Researcher: The target is a CBS domain-containing protein from Pseudomonadota, with this sequence: MFEQRIKNVMERKKLLLVPPQTSVREAVKLMARRKGGAVLVVEDKRLVGIFTERDAVFRVMARGRDAQTTCLADVMTPAPRTLSPDASFGHALLVMHEHGFRHVPVVVNGEPVGIVSSRMALDPDLEEFVSEAHRRKRLRRELGEPLAR

The starting minibinder is: MEEEFEEYFIKIIKKYGFYSEELEEYYEIAKKFFKNDPELFKEFLELVFMEFQDEELFEEFFEEEEEEN

Backbone model:
Amino acid sequence: MFEQRIKNVMERKKLLLVPPQTSVREAVKLMARRKGGAVLVVEDKRLVGIFTERDAVFRVMARGRDAQTTCLADVMTPAPRTLSPDASFGHALLVMHEHGFRHVPVVVNGEPVGIVSSRMALDPDLEEFVSEAHRRKRLRRELGEPLAR
Amino acid sequence: MEEEFEEYFIKIIKKYGFYSEELEEYYEIAKKFFKNDPELFKEFLELVFMEFQDEELFEEFFEEEEEEN
Repeated sequence: MFEQRIKNVMERKKLLLVPPQTSVREAVKLMARRKGGAVLVVEDKRLVGIFTERDAVFRVMARGRDAQTTCLADVMTPAPRTLSPDASFGHALLVMHEHGFRHVPVVVNGEPVGIVSSRMALDPDLEEFVSEAHRRKRLRRELGEPLAR
Repeated sequence: MEEEFEEYFIKIIKKYGFYSEELEEYYEIAKKFFKNDPELFKEFLELVFMEFQDEELFEEFFEEEEEEN
């Protein structure tokens, strides 16, 4: 499961793509109604930024900025960290953990083709695999012998 | 309006089974921001709870990996 390519597990259909001049209010409505914690900001087919629900709360709402007149270009994270669809899912998990990211865009030649999120690490199949690997690893240490198949 | 926001916050705390001072900070900020749009408030607050729940479980996953070393 960790060796799975990102392209096999990434979210493709629910990408929230918006231009940089999109208002914060429109971005917040999109995130809330589509149940997505991040929008990807795209200009000329290229990813230029990311804006999250956390950014909306702390960069806009808490600072009293007007969400209707504030554009994402002014409050987004520009040039965000990205991954290739050919990279491993395990690499994506590590990037998210090391940097505290909840979402990582997946790009090809600068164009967003998907997103991976911390929610994907909670996939029951992946979670069961990791939990089983941990259990077998503990038993091997304690007994010093291979587990039966 | 204010009562509706508080009732929903309590309801969603019960639904997700956790509370924190950070979540209350998000609630207070969102309540002021969405005071005239209670439906969007509810949708956004639930998104916040979903993101918090996912992050908590994600961090527990990595803590278990580290303890296994």

How does it sit?

Modeller: Every structure and effect I describe comes from computation, not measurement. Binder helix 2 lays Tyr26, Ile29, Phe33 and Phe34 over a hydrophobic patch that includes target Val28, Val57, Phe58 and Met61. Helix 3 adds Phe44 there, runs past target Arg102 and Arg119 with acidic side chains, and sets the binder's own Phe58 and Phe62 against target Leu93 and His97.

Researcher: Taking that as the parent, would Phe33Ile/Glu59Ile be a step backward?

Modeller: Yes, predicted binding worsens greatly. Binder Phe33 lies against target Met61 and Ala67, while Glu59 only grazes target His97. The variant has no reliable placement, and the two substitutions cannot be judged separately here.

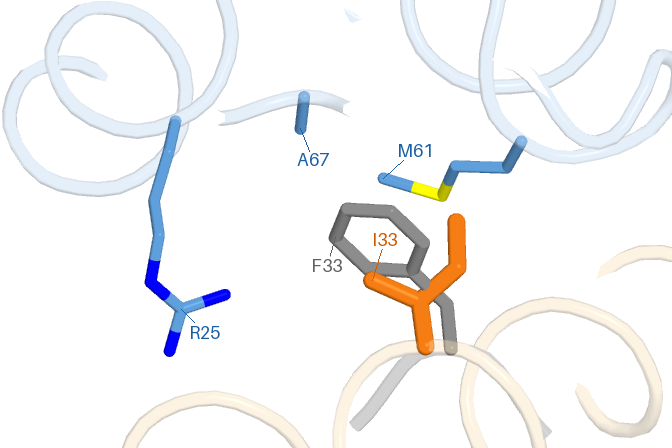
Phe33Ile overlaid on the parent's pose near target Met61 and Ala67, with the old side chain gray, the new one orange and target residues blue. These views use one predicted model apiece and draw its polar contacts as dashes; the text goes by what most predictions agree on, which may be fewer bonds.

Researcher: I need a binder at least as good as the parent. Does Phe34Ile/Glu68Tyr clear that bar?

Modeller: No, it is predicted to fall far short, with no dependable pose. Binder Phe34 covers target Val28 and Met61, whereas Glu68 has no lasting contact. That makes the lost ring the likelier cause, though unproven.

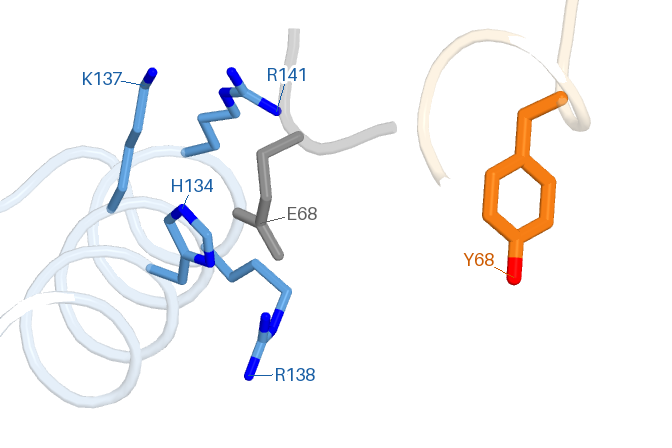
Glu68Tyr overlaid on the parent's pose near target His134, Lys137 and Arg138.

Researcher: Does the Phe58Leu variant still hold onto the target as well?

Modeller: Yes, about as well in the prediction. The binder's ring touches target Leu93, Met96, His97, Ser118 and Ala121, while leucine keeps only Met96. The contacts don't explain why that costs so little.

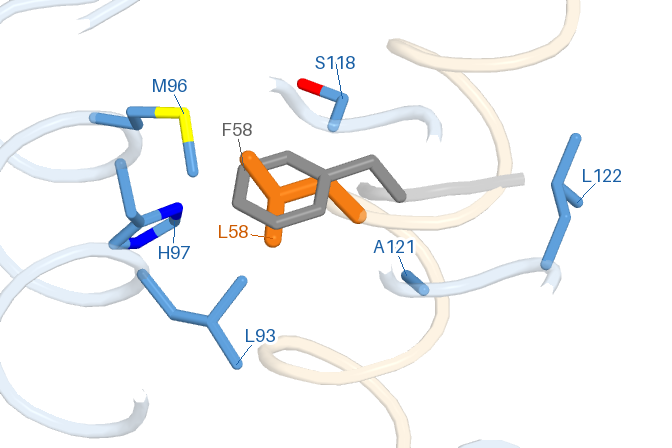
Phe58Leu among target Leu93, Met96, His97 and Ser118.

Researcher: For Glu51Leu, which way does binding move?

Modeller: Sharply downward, by prediction. Binder Glu51 sits against target Glu53, so removing a like charge might seem attractive, yet the variant finds no convincing pose. Target Arg102 and His103 are also nearby, and I infer that these polar surroundings suit leucine poorly.

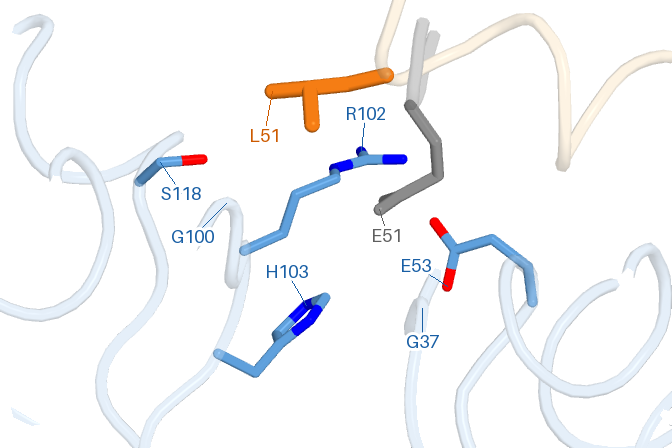
Glu51Leu near target Glu53, Arg102 and His103.

Researcher: Is Leu40Met harmful or helpful to the complex?

Modeller: Neither; it is modelled as roughly neutral. Both binder side chains rest on target Lys29, whose long hydrocarbon stem can plausibly accommodate either.

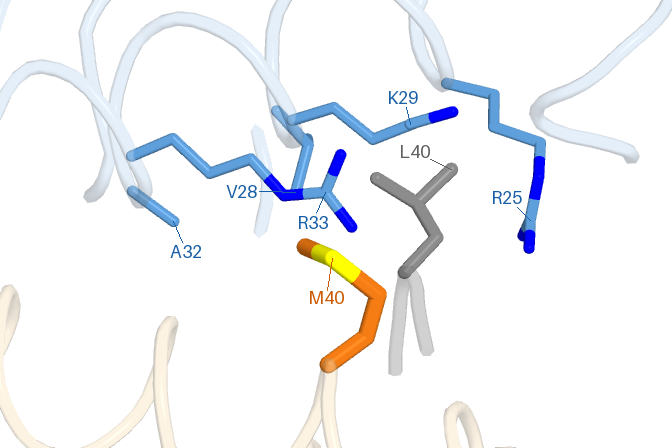
Leu40Met beside target Val28, Lys29 and Ala32.

Researcher: Would Leu40Asp/Phe62Lys set the binder back?

Modeller: Yes, predicted binding worsens. Binder Asp40 trades packing on target Lys29 for a salt bridge with it. Binder Lys62 keeps target His97 but loses Leu93. The new charge pair apparently fails to repay the lost hydrophobic contact, though either substitution could be responsible.

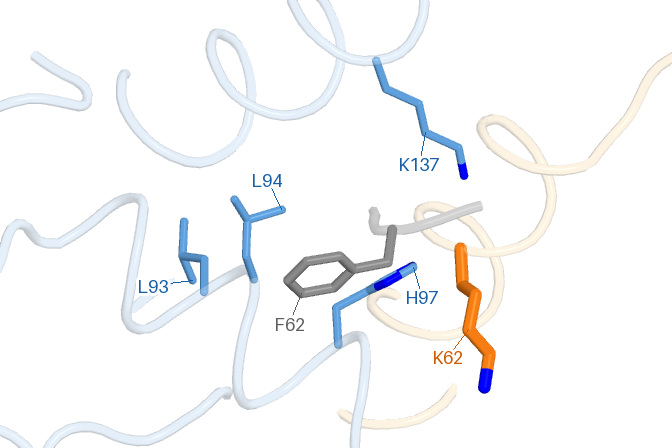
Phe62Lys near target Leu93 and His97.

Researcher: Does Phe33Leu at least match the parent?

Modeller: No, the prediction puts it far below, without a trustworthy pose. This isolates binder position 33 and suggests that hydrophobicity alone is insufficient: target Met61 and Ala67 seem to need the ring's reach and flat face.

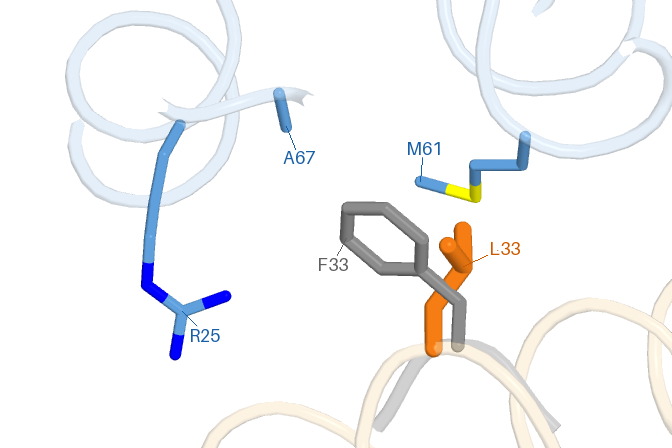
Phe33Leu overlaid on the parent's pose near target Met61 and Ala67.

Researcher: With Glu68Trp/Asn69Trp, does the binder hold on as well as before?

Modeller: Yes, it is expected to hold about equally. Neither original tail residue has a steady contact. Now Trp68 brushes target Arg136, Trp69 rests on target Leu94, and binder Glu60 reaches target Lys137. These additions bring no evident benefit, so the parent stays.

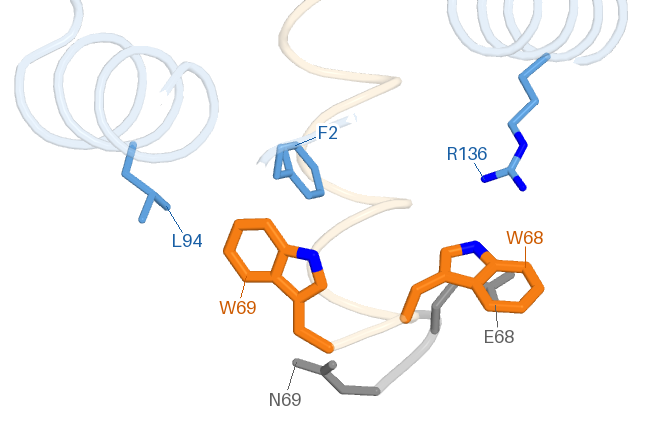
Glu68Trp/Asn69Trp near target Phe2, Leu94 and Arg136, with the parent overlaid on the new pose.

Researcher: What direction does binding take with Phe33Tyr/Phe58Tyr?

Modeller: Steeply downward in the model. Binder Tyr33 keeps its packing and hydrogen-bonds to the target backbone at Arg65 and Ala67. Binder Tyr58 bonds to the backbone of target Leu93 and His97 but loses Ala121. Burying hydroxyls may cost more than those bonds return.

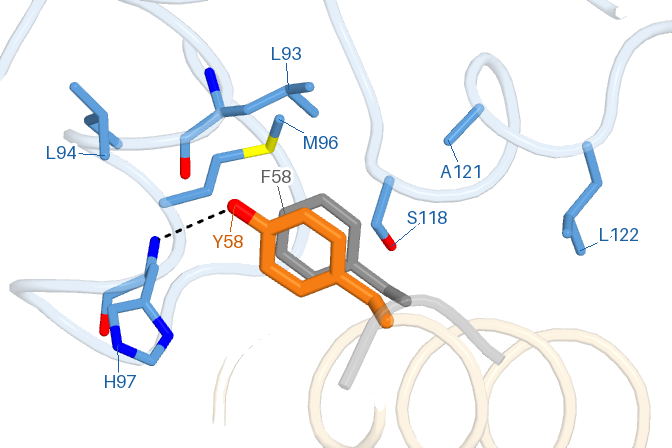
Phe58Tyr among target Leu93, Met96, His97 and Ser118.

Researcher: Does Phe44Tyr/Asp54Trp help or harm?

Modeller: It is predicted to do great harm, leaving the pose uncertain. Binder Phe44 nestles among target Val28, Ala32, Glu53, Val57 and Met61. Binder Asp54 forms a salt bridge with target Arg119 and touches Leu122. Both replacements are larger, so crowding at either site is plausible.

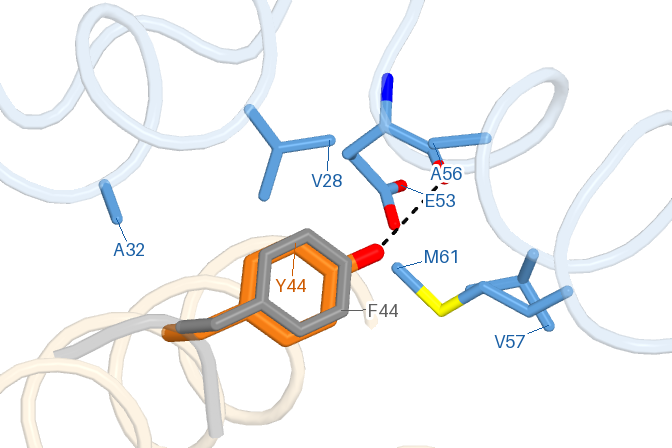
Phe44Tyr among target Val28, Ala32, Glu53, Val57 and Met61.

Researcher: Would Leu57Lys/Glu65Gln be a step backward?

Modeller: No, a predicted step forward, and this becomes the parent. Binder Lys57 leans on target Leu122 as leucine does, and neither residue at binder position 65 has a steady contact. The contacts leave the gain unexplained. Making a very acidic binder less negative may help, but neither substitution can take sole credit.

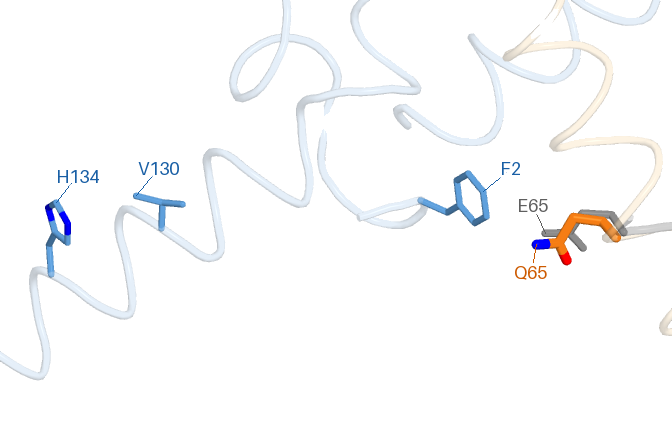
Glu65Gln near target Phe2, Val130 and His134.

Researcher: Is Glu25His/Tyr26Gln at least as good as this new parent?

Modeller: No, it is computed to fall well short, with no credible pose. Both original binder residues press on target Phe58, and Tyr26 also covers target Val57 and hydrogen-bonds to Arg54. Losing that ring probably matters, although His25 may contribute.

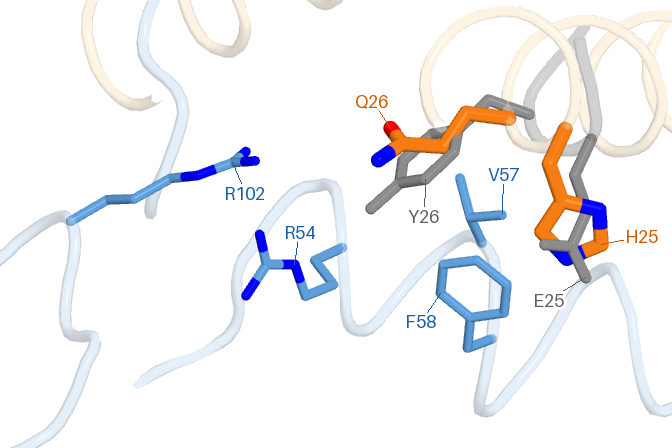
Glu25His/Tyr26Gln overlaid on the parent's pose near target Arg54, Val57 and Phe58.

Researcher: Does Phe33Tyr on its own keep the parent's grip?

Modeller: No, it is predicted to hold less well. The binder's ring still meets target Met61 and Ala67, and the backbone hydrogen bonds to target Arg65 and Ala67 reappear. I infer that the site prefers a plain ring, even when a hydroxyl finds partners.

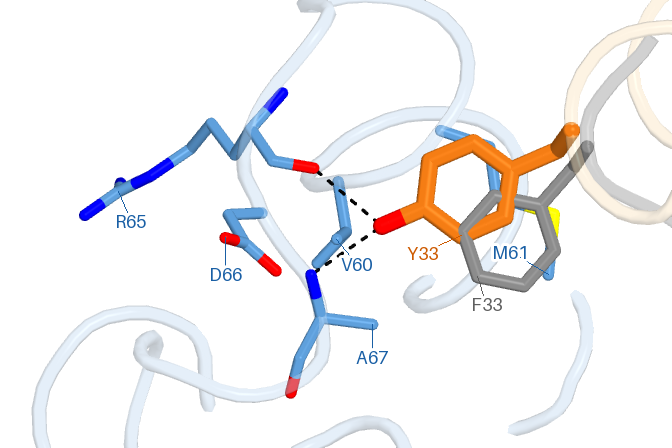
Phe33Tyr beside target Met61, Arg65 and Ala67.

Researcher: Which way does Gln65Asp shift binding?

Modeller: There is no clear predicted shift. Binder Asp65 gains a salt bridge with target Lys137 where glutamine has no steady partner. Water may compete too well for such a pair to add much, and Gln65 stays.

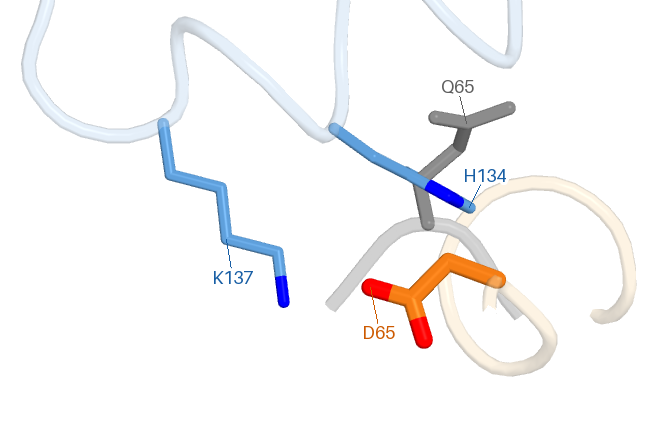
Gln65Asp near target His134 and Lys137, with the parent overlaid on the new pose.

Researcher: Is Glu46Asp/Phe58Pro harmful or helpful?

Modeller: Very harmful, according to the prediction, and no reliable pose emerges. Binder Glu46 only skims target Lys35, whereas binder Phe58 fills the site around target Met96. Proline removes that ring and tends to break helices, so it is the stronger suspect.

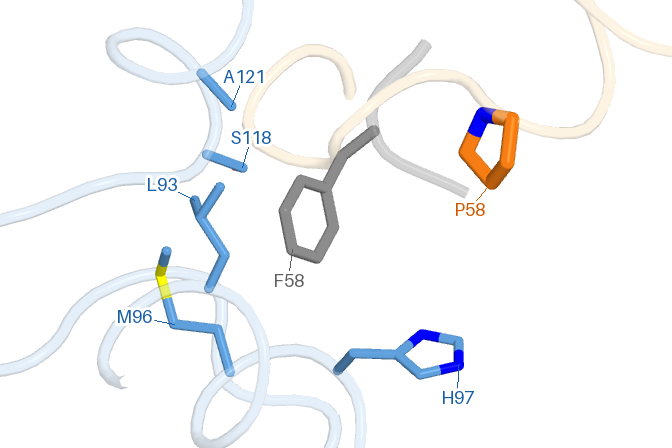
Phe58Pro overlaid on the parent's pose near target Leu93, Met96 and His97.

Researcher: Would Asp54Gly lose ground?

Modeller: No, predicted binding improves, and this is the new parent. The salt bridge to target Arg119 goes, and glycine only lightly touches target Ser118, Arg119, Ala121 and Leu122. However, binder Met50 and Glu51 now pack on Arg119, and binder Glu43 gains a backbone hydrogen bond with target Lys35. Removing the side chain seems to let helix 3 settle closer.

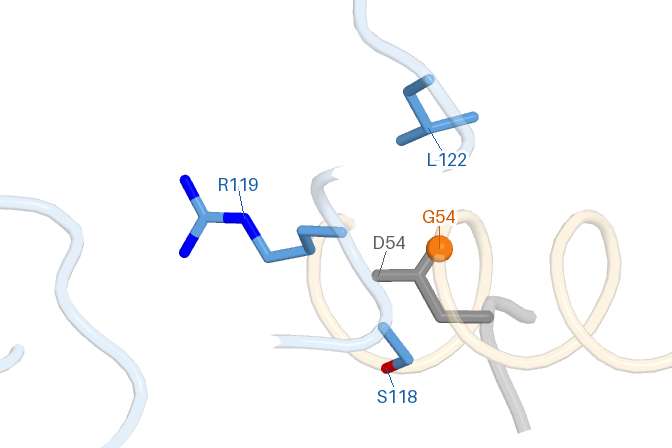
Asp54Gly near target Ser118, Arg119 and Leu122.

Researcher: Does Glu55Ala meet that standard?

Modeller: Yes, it roughly matches it in the model, without displacing the parent. Binder Ala55 still touches target Arg102 but cannot form the glutamate's salt bridge, which therefore looks dispensable.

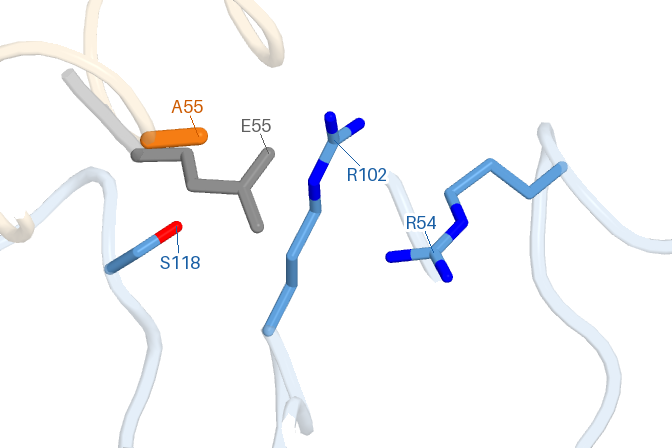
Glu55Ala near target Arg54, Arg102 and Ser118.

Researcher: Does Ala30Ile/Glu55Ala hold on as well as the parent?

Modeller: Yes, about as well by prediction. Binder Ala30 grazes target Met61, while Ile30 packs on target Val57. The Arg102 salt bridge again disappears, and binder Gln65 loses a contact it makes with target Lys137 in this parent. The extra bulk brings no clear gain, so neither substitution is kept.

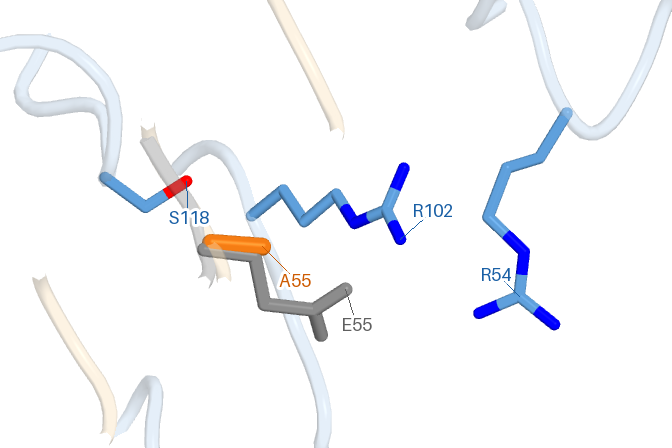
Glu55Ala, in the double variant, near target Arg54, Arg102 and Ser118.

Researcher: Where does binding go with Phe34Gln/Phe44Tyr?

Modeller: Far downward, as modelled. Binder Gln34 scarcely reaches target Val28 and Met61. Binder Tyr44 keeps the ring's contacts and hydrogen-bonds to the backbone of target Glu53, while binder Glu43 loses its bond to target Lys35. Both substitutions put polar groups on a hydrophobic patch, so either may be at fault.

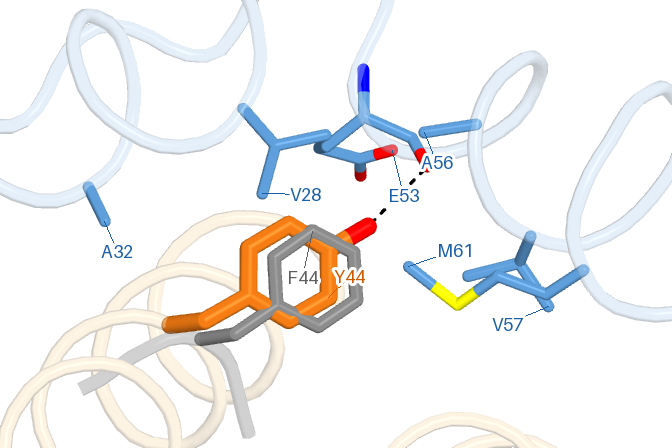
Phe44Tyr among target Val28, Ala32, Glu53, Val57 and Met61.

Researcher: Which design is best overall?

Modeller: The one carrying Asp54Gly/Leu57Lys/Glu65Gln, predicted to bind far better than the start, with a confidently modelled interface. In it, binder Lys57 forms a salt bridge with target Glu127, and binder Glu51 pairs with target Arg119 and hydrogen-bonds to His103.

Its sequence is: MEEEFEEYFIKIIKKYGFYSEELEEYYEIAKKFFKNDPELFKEFLELVFMEFQGEEKFEEFFEEQEEEN

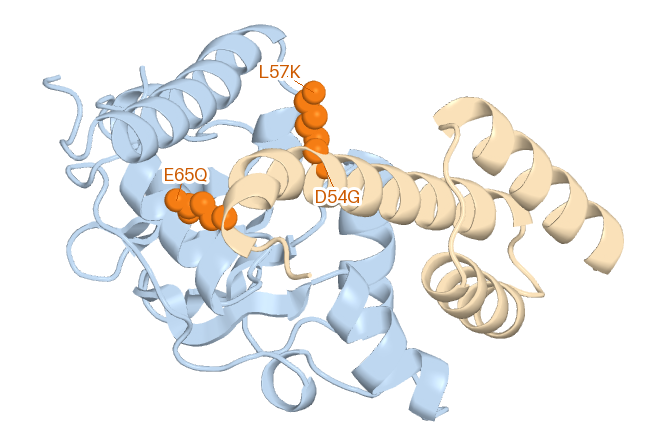
The final complex, with the target pale blue, the binder pale orange and side chains that differ from the start as orange spheres.

Researcher: So what does this target want from a binder?

Modeller: The predictions favor aromatic cover over target Val28, Val57, Phe58 and Met61. Phenylalanine at binder position 33 is the best-supported choice, since both leucine and tyrosine do worse. Binder Tyr26, Phe34 and Phe44 also look worth keeping, though that evidence comes only from paired substitutions.

Along binder helix 3, they favor glutamate at 51 and glycine at 54 by target Arg119, with Lys57 and Gln65 as a pair. Position 58 accepts phenylalanine or leucine, position 40 accepts leucine or methionine, and Phe62 is probably best retained against target Leu93.

They argue against polar groups in the hydrophobic patches, leucine at 51 and, less certainly, bulk at 54 or proline within the helix. Salt bridges at binder positions 55 and 65 and large tail residues make little predicted difference, and an added hydrogen bond does not by itself make a better design.